Shaping a nanobody against a RadC-like JAB domain

The surface our binder covers is mostly helical, with a few loop residues, and it mixes oily side chains with polar and charged ones. It belongs to a RadC-like JAB domain-containing protein from Cyclobacteriaceae, of which our sequence may be just one domain.

Here is the target: MGYLFQLADSVVVHNHPMNTSFSFEDIQMAVFHNISKLVVTTPDFIFEVQRPGLTWGFSFEDDQILNLFNVCQSHARTELEKLKAQNQITYTELELKFFHYIWVLFFNSFDINYVQKTHS

And here is the starting nanobody: QVQLQESGGGLVQPGGSLRLSCAASGRTSDIIVSSWFRQAPGKEREFVAVALPGDIITFYADSVQGRFTVSRDDAKNTVYLQMNSLKPEDTAVYYCAIFDDMDPGSSYRYWGQGTQVTVSA

Predicted starting complex, target first:
Amino acid sequence: MGYLFQLADSVVVHNHPMNTSFSFEDIQMAVFHNISKLVVTTPDFIFEVQRPGLTWGFSFEDDQILNLFNVCQSHARTELEKLKAQNQITYTELELKFFHYIWVLFFNSFDINYVQKTHS
Amino acid sequence: QVQLQESGGGLVQPGGSLRLSCAASGRTSDIIVSSWFRQAPGKEREFVAVALPGDIITFYADSVQGRFTVSRDDAKNTVYLQMNSLKPEDTAVYYCAIFDDMDPGSSYRYWGQGTQVTVSA
């Protein structure tokens, strides 16, 4: 597959119709193909994540990395469910924020620049 | 504005122990993620350890697993790294980093200035 090797060091941009951050598959593919920067645009936000150097520095084939992701996912769910139970967010807001909060936790565990911006 | 101050570094013999502290000031919210990184001369900065809220969820680089313990005292806005069974390859400047989501739509990471750990050969 010749075009798979052409993704390395590229910037990949795509759209989400809802205000959701990257899916797990988005990040898994970016790491696997060594993409240099991933961007998703949504109605209200722009989410960006950038490779910290020549590589991402980890692989999702590493059980420790998958465990860290699962821990971040579990924590994000717990915190967002607390906010929903307190009527501070709706179920819809929980679903929209879920992956954003996961990636905040996960990427801040590494020296990786992950950001959410509003459209200016 | 968040300011981080690392302390507890120094010179130690192989097999010794050190406890690093990272005190945060200027905060009005809880620390969401706290991490330790290190950088040896001529090398890239590398991940050492991370603690998520509640100290129940921690994760360590393979090179320090079983020897280092990270913890948080949220009441004191302080993060700790207990380093045991130190080796010469642990020699580095150690940095703490914290993340709290203080601004709508943005994420921040704050870094300390670093503290030197030297393990004599």
């Amino acid at each position: 597959m010749g075009y798979l090797f052409q993704l390395a060091d590229s910037v990949v941009v795509h759209n989400h119709p809802m205000n959701t951050s990257f899916s797990f598959e988005d990040i898994q593919m970016a790491v696997f193909h060594n993409i240099s920067k991933l961007v998703v645009t949504t109605p209200d936000f722009i989410f960006e994540v950038q490779r910290p150097g020549l590589t991402w520095g980890f692989s999702f084939e590493d059980d420790q990395i998958l465990n860290l992701f699962n821990v971040c996912q579990s924590h994000a769910r717990t915190e967002l469910e607390k906010l929903k139970a307190q009527n501070q967010i709706t179920y819809t807001e929980l679903e929209l924020k879920f992956f954003h909060y996961i990636w905040v936790l996960f990427f801040n565990s590494f020296d990786i620049n992950y950001v959410q911006k509003t459209h200016s | 504005q968040v300011q981080l101050q690392e302390s507890g570094g120094g010179l130690v013999q192989p097999g010794g122990s050190l406890r690093l502290s990272c005190a945060a000031s200027g905060r009005t919210s809880d620390i969401i993620v706290s991490s330790w990184f290190r950088q040896a001369p001529g090398k890239e900065r590398e991940f050492v350890a991370v603690a998520l809220p509640g100290d129940i969820i921690t994760f360590y680089a393979d090179s320090v697993q079983g020897r280092f313990t990270v913890s948080r005292d949220d009441a004191k806005n302080t993060v700790y790294l207990q380093m045991n069974s130190l080796k010469p390859e642990d020699t580095a400047v150690y940095y703490c980093a914290i993340f709290d989501d203080m601004d709508p739509g943005s994420s921040y990471r704050y870094w300390g200035q670093g503290t030197q750990v030297t393990v004599s050969a």

Every structure and effect you will hear about comes from computer prediction, with nothing measured at the bench. Numbering runs straight along each chain, with no antibody scheme. Each step makes a few swaps in the nanobody's binding loops, the CDRs, and is compared with the baseline, our best design so far. The starting baseline has no reliable placement on the target.

We begin with Ser35→Trp, Leu52→Arg and Phe99→Trp, and predicted target engagement falls. That is a larger side chain in each of the three CDRs, but neither design settles on the target, so no contact can tell us why.

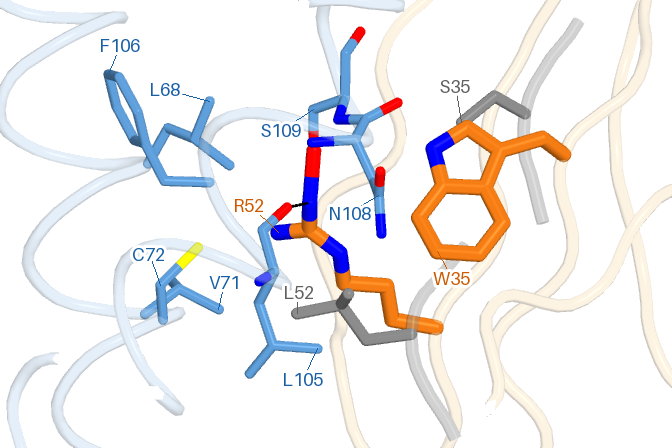
Leu52→Arg and Ser35→Trp with target Leu68, Val71 and Leu105, showing old side chains in gray, new ones in orange and target residues in blue. Each close-up shows one of several predicted models, with close polar atoms joined by dashes; the discussion ignores those that don't recur across predictions.

In summary, Ser35→Leu, Pro53→Ala and Ser107→Asn are a predicted setback. Again we touch all three loops, and again the placement is too uncertain to interpret.

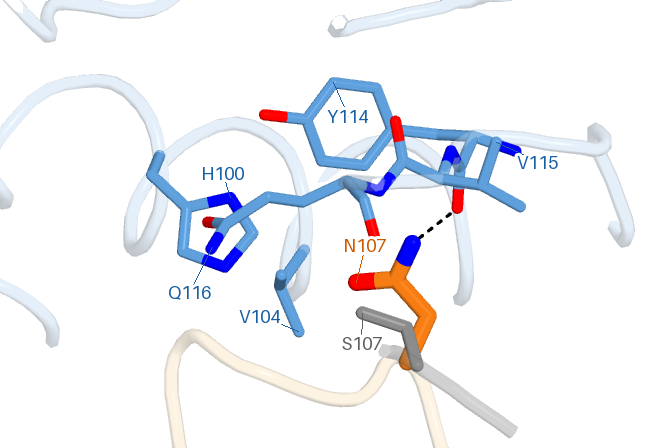
Ser107→Asn with target His100, Val104 and Tyr114.

Predicted affinity for the variant with Val33→Trp, Val50→Phe, Phe59→Asn and Ser107→Leu goes down. It gains two aromatic side chains and gives up another, without finding a definite site.

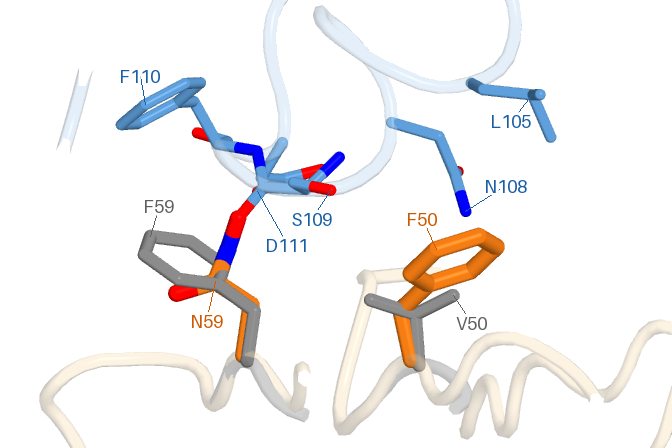
Phe59→Asn and Val50→Phe with target Leu105, Ser109 and Phe110, the old binder overlaid on the new pose.

The effect of Ser35→Pro, Val50→Tyr and Gly105→Pro is a drop in modelled engagement. Prolines restrict the backbone and may distort CDR1 and CDR3, though without a trustworthy complex that is a guess.

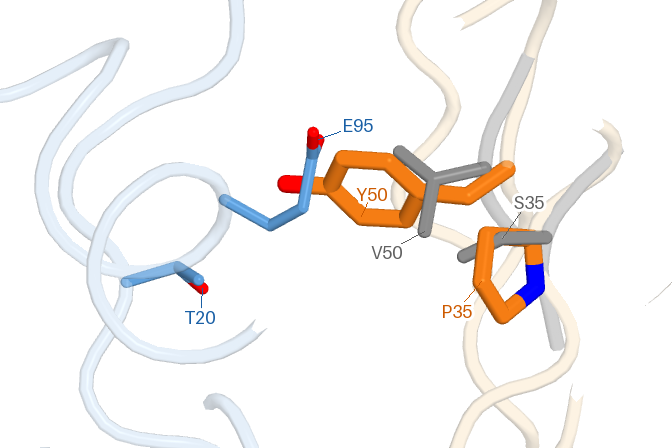
Val50→Tyr and Ser35→Pro with target Thr20 and Glu95, the old binder overlaid on the new pose.

Ser35→Thr, Leu52→Ile and Tyr108→Ile add up to a neutral change in the prediction. Two of these swaps are conservative, the docking stays unresolved, and we keep the starting design.

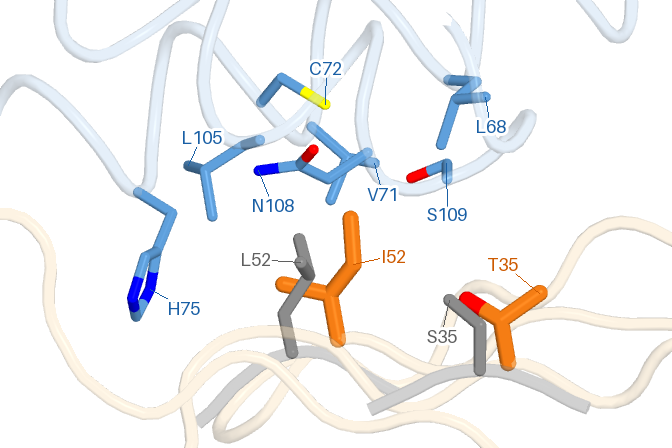
Leu52→Ile and Ser35→Thr with target Leu68, Val71 and Leu105.

With Leu52→His, Ser107→Gln and Tyr108→Asn, predicted affinity goes up. Now we have a pose to read. In CDR2, His52 hydrogen-bonds to the target's His75 and rests against both that ring and target Leu105. Histidine offers a flat face and polar nitrogens, which plausibly suits this half-oily, half-polar spot. The two new CDR3 residues make no lasting contact, but could matter through loop shape. All three swaps enter the baseline.

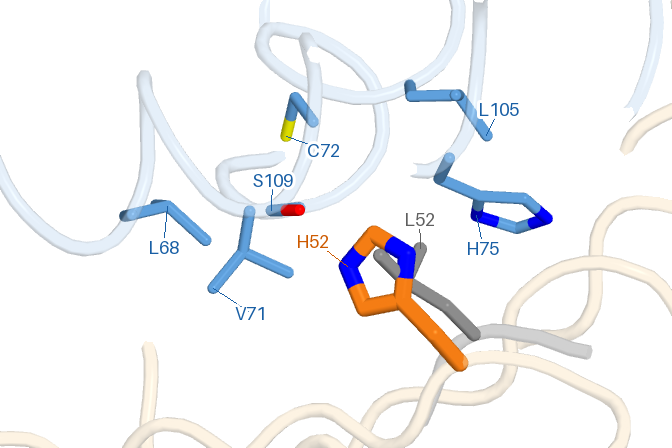
Leu52→His with target Val71, His75 and Leu105.

Under His52→Phe, Phe99→Gln, Asp103→Tyr and Arg109→Thr, computed engagement falls sharply. Look at what is removed. Phenylalanine cannot make the hydrogen bond of His52. In CDR3, Phe99 lies on target Val104 and Asn108, Asp103 hydrogen-bonds to target Tyr101, and Arg109 to target Asn108. With all four replaced the pose dissolves, and we cannot single out a cause.

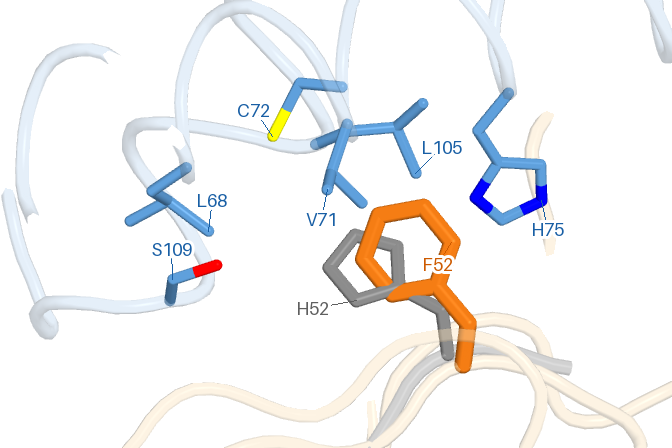
His52→Phe with target Val71, His75 and Leu105, the variant overlaid on the earlier design's pose.

The summary for Val33→Ile, Ser35→Gln and His52→Tyr is a predicted step backward. In the baseline, Val33 grazes target Leu105, and Ser35 grazes target Asn108 and Ser109. All three replacements are bigger, so crowding could explain why the variant has no dependable placement.

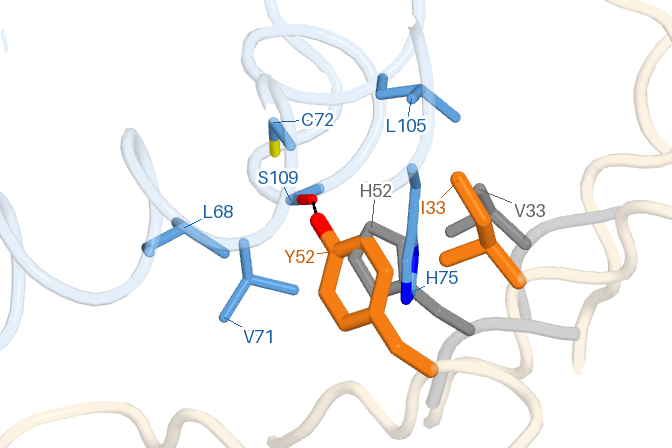
His52→Tyr and Val33→Ile with target His75, Leu105 and Ser109.

Predicted affinity for the Ser35→Ala, His52→Asn and Phe99→Tyr variant goes down steeply. Asparagine can hydrogen-bond but lacks the ring that lies against target His75, and tyrosine brings a hydroxyl toward oily target Val104. Either could hurt, as could losing the serine's hydroxyl. No clear pose survives.

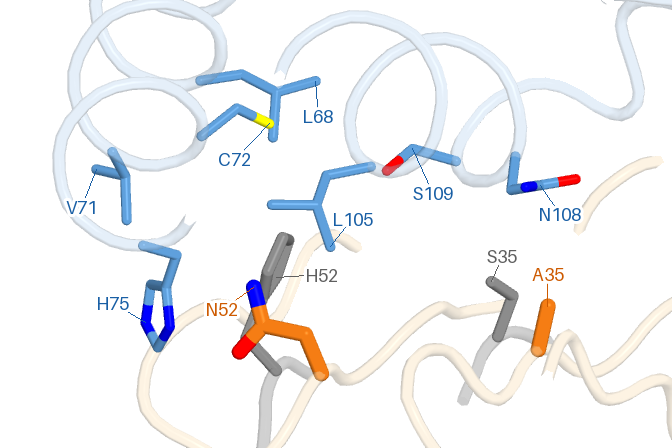
His52→Asn and Ser35→Ala with target His75, Leu105 and Asn108.

Next come Ile32→Thr, Met102→Glu and Pro104→Asp, and modelled engagement is greatly reduced. Ile32 brushes target His75 and Leu105, Pro104 leans on target Gln116, and Met102 covers target Tyr101, Val104 and Leu105. The variant has no settled position, perhaps because a charge replaces the methionine on that hydrophobic patch.

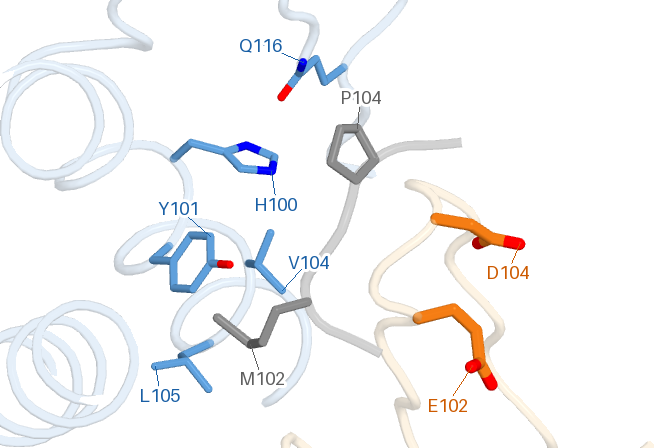
Met102→Glu and Pro104→Asp with target Tyr101, Val104, Leu105 and Gln116, the variant overlaid on the earlier design's pose.

Taken together, Val33→Lys, Val50→Ser, Phe99→Met and Met102→Phe are a large predicted setback. Lysine brings a charge near target Leu105, serine strips away the valine's packing on target Ser109, and both CDR3 residues on target Val104 change shape. The docking becomes uncertain, so hydrophobic character at 99 and 102 is evidently not enough to hold it.

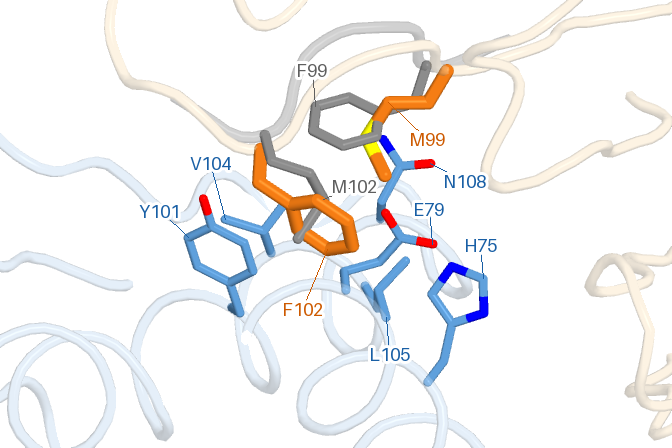
Met102→Phe and Phe99→Met with target Tyr101, Val104 and Leu105.

For Ser35→Met, Val50→Thr, Phe99→Ile and Asp103→Ala, expected affinity goes down. Alanine cannot hydrogen-bond to target Tyr101, and the other three alter side chains facing the target's stretch from Val104 to Ser109. We get no credible pose to separate these effects.

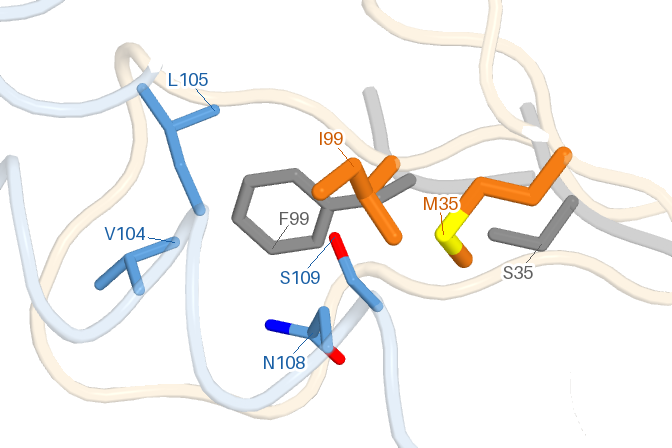
Phe99→Ile and Ser35→Met with target Val104, Asn108 and Ser109.

The effect of Val50→Asn, His52→Tyr and Pro104→Asn is weaker predicted engagement. These disturb contacts with target Ser109, His75 and Gln116, respectively, and the placement is lost. Every variant that has replaced His52 has fared worse, though always with other swaps aboard.

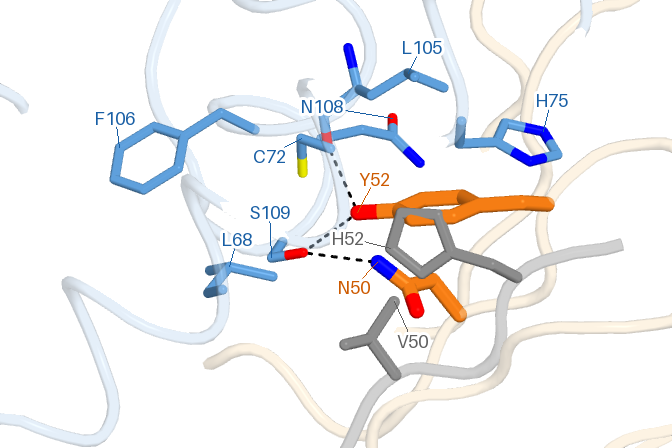
His52→Tyr and Val50→Asn with target His75, Leu105 and Ser109.

In sum, Ile57→Val, Phe99→Leu and Pro104→Asn are a predicted improvement. Leucine keeps the packing on target Val104 and Asn108, so that contact does not require a ring. Val57 touches target Val71 more lightly than isoleucine does, and Asn104 only skims target Tyr114 to Gln116. These contacts don't explain the gain. We carry all three swaps forward.

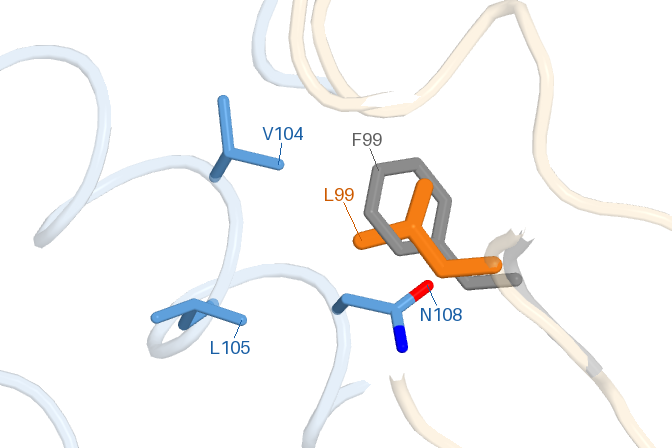
Phe99→Leu with target Val104, Leu105 and Asn108.

Predicted affinity for the variant with Val33→Ile, Pro53→Glu, Leu99→Phe and Asp101→Ile goes up. The binder's Asp101 has no steady partner, whereas isoleucine there packs against target Tyr101, Val104 and Leu105. Ile33 turns a glancing touch on that same leucine into real packing, and the restored Phe99 reaches it too. Better burial of this hydrophobic patch is a likely contributor.

The pose also shifts. Glu53 keeps the proline's contact with target His75 and adds a hydrogen bond, while His52 lets go of that residue. Ile32 now packs on it, Ser35 hydrogen-bonds to the backbone of target Ser109, and framework Phe47 moves from that serine to target Phe110. The four swaps join the baseline and share the credit.

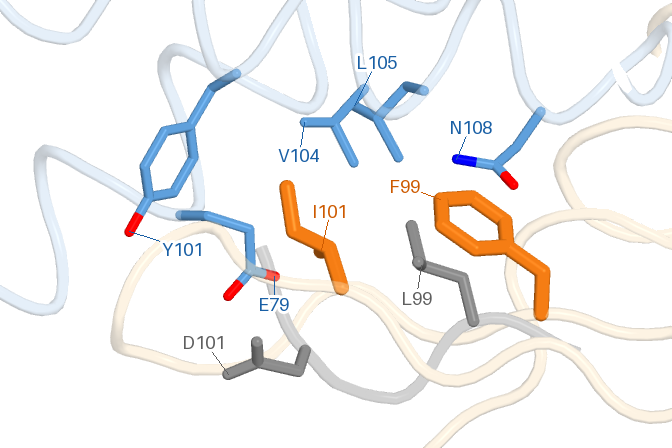
Leu99→Phe and Asp101→Ile with target Tyr101, Val104 and Leu105.

With Ile31→Phe, Met102→Glu and Asn104→Asp, modelled engagement improves. You have seen these two acids in a design that fared far worse, but the setting has changed. Met102 and Asn104 now only graze target Tyr101, while Ile101 covers the oily patch, which may free them to be charged. Glu102 lightly touches target Glu79, Asp104 skims target Leu83 and Gln88, and position 31 has no steady contact either way. Gln107 picks up target Val104, while Ile101 leaves it, Ile32 leaves target His75 and Asp103 leaves target Leu83. The source of the gain is unclear, but this becomes the baseline.

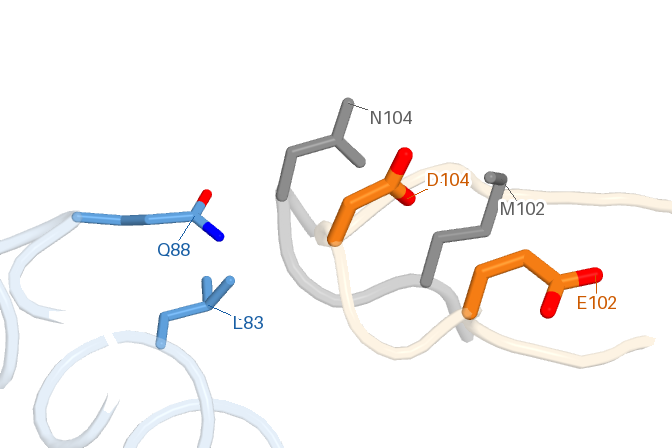
Asn104→Asp and Met102→Glu with target Leu83 and Gln88, the old binder overlaid on the new pose.

The verdict on Val50→Tyr, Phe59→Trp and Gly105→His is a major predicted setback. Val50 sits against target Ser109, Phe59 nestles among target Phe58, Gln64, Ile65 and Phe110, and Gly105 just brushes target Leu83 and Tyr101. Each replacement adds bulk, possibly more than there is room for, and the pose no longer holds.

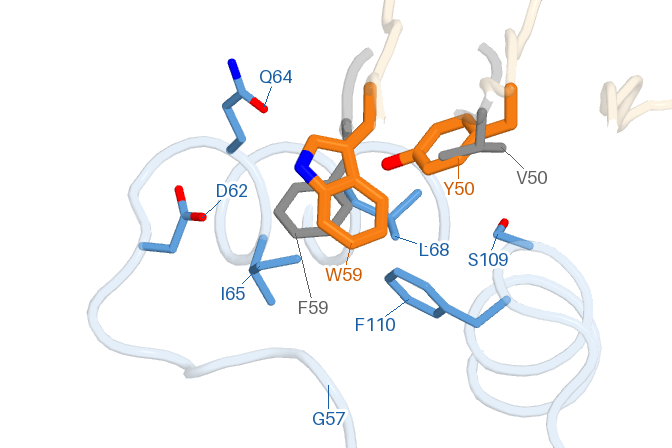
Phe59→Trp and Val50→Tyr with target Gln64, Ile65, Ser109 and Phe110.

Our best design is therefore the baseline that took on Phe31, Glu102 and Asp104. It also carries Ile33, His52, Glu53, Val57, Ile101, Gln107 and Asn108, and it is predicted to bind far better than the start, with a confidently modelled interface.

Here is its sequence: QVQLQESGGGLVQPGGSLRLSCAASGRTSDFIISSWFRQAPGKEREFVAVAHEGDIVTFYADSVQGRFTVSRDDAKNTVYLQMNSLKPEDTAVYYCAIFDIEDDGSQNRYWGQGTQVTVSA

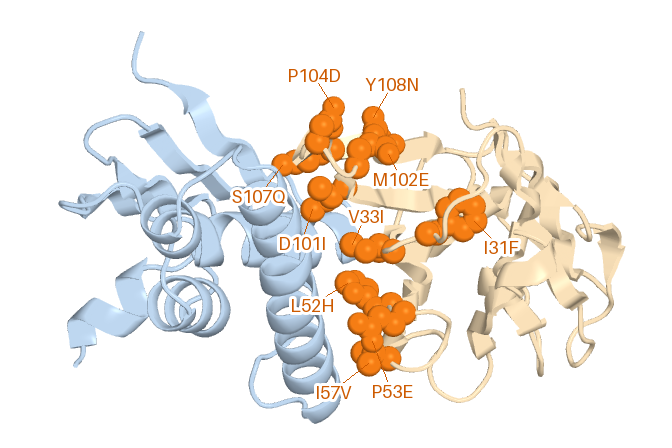
The final complex, with the target pale blue, the binder pale orange and side chains that differ from the start as orange spheres.

So what does this target want? The predictions favor hydrophobic cover for its Tyr101, Val104 and Leu105, supplied by the binder's Ile33, Ile101 and Phe99, with leucine also workable at 99. They favor a second oily contact around target Phe110, made by Phe59 and framework Phe37 and Phe47. His52 and Val57 lie on target Leu68 and Val71.

Polar partners complete the modelled fit. Ser35 and His52 hydrogen-bond to target Ser109, and Glu53 to target His75. Asp103 forms a salt bridge with target Lys82, and Arg45 and Arg109 do the same with target Asp111.

The predictions lean against replacing the compact Ser35 and Val50, giving up His52, crowding Phe59's site, or adding charge where a side chain covers the oily patch. Since the swaps always come in groups, take these as preferences inferred from combinations, and check where a residue sits in the current pose before choosing its chemistry.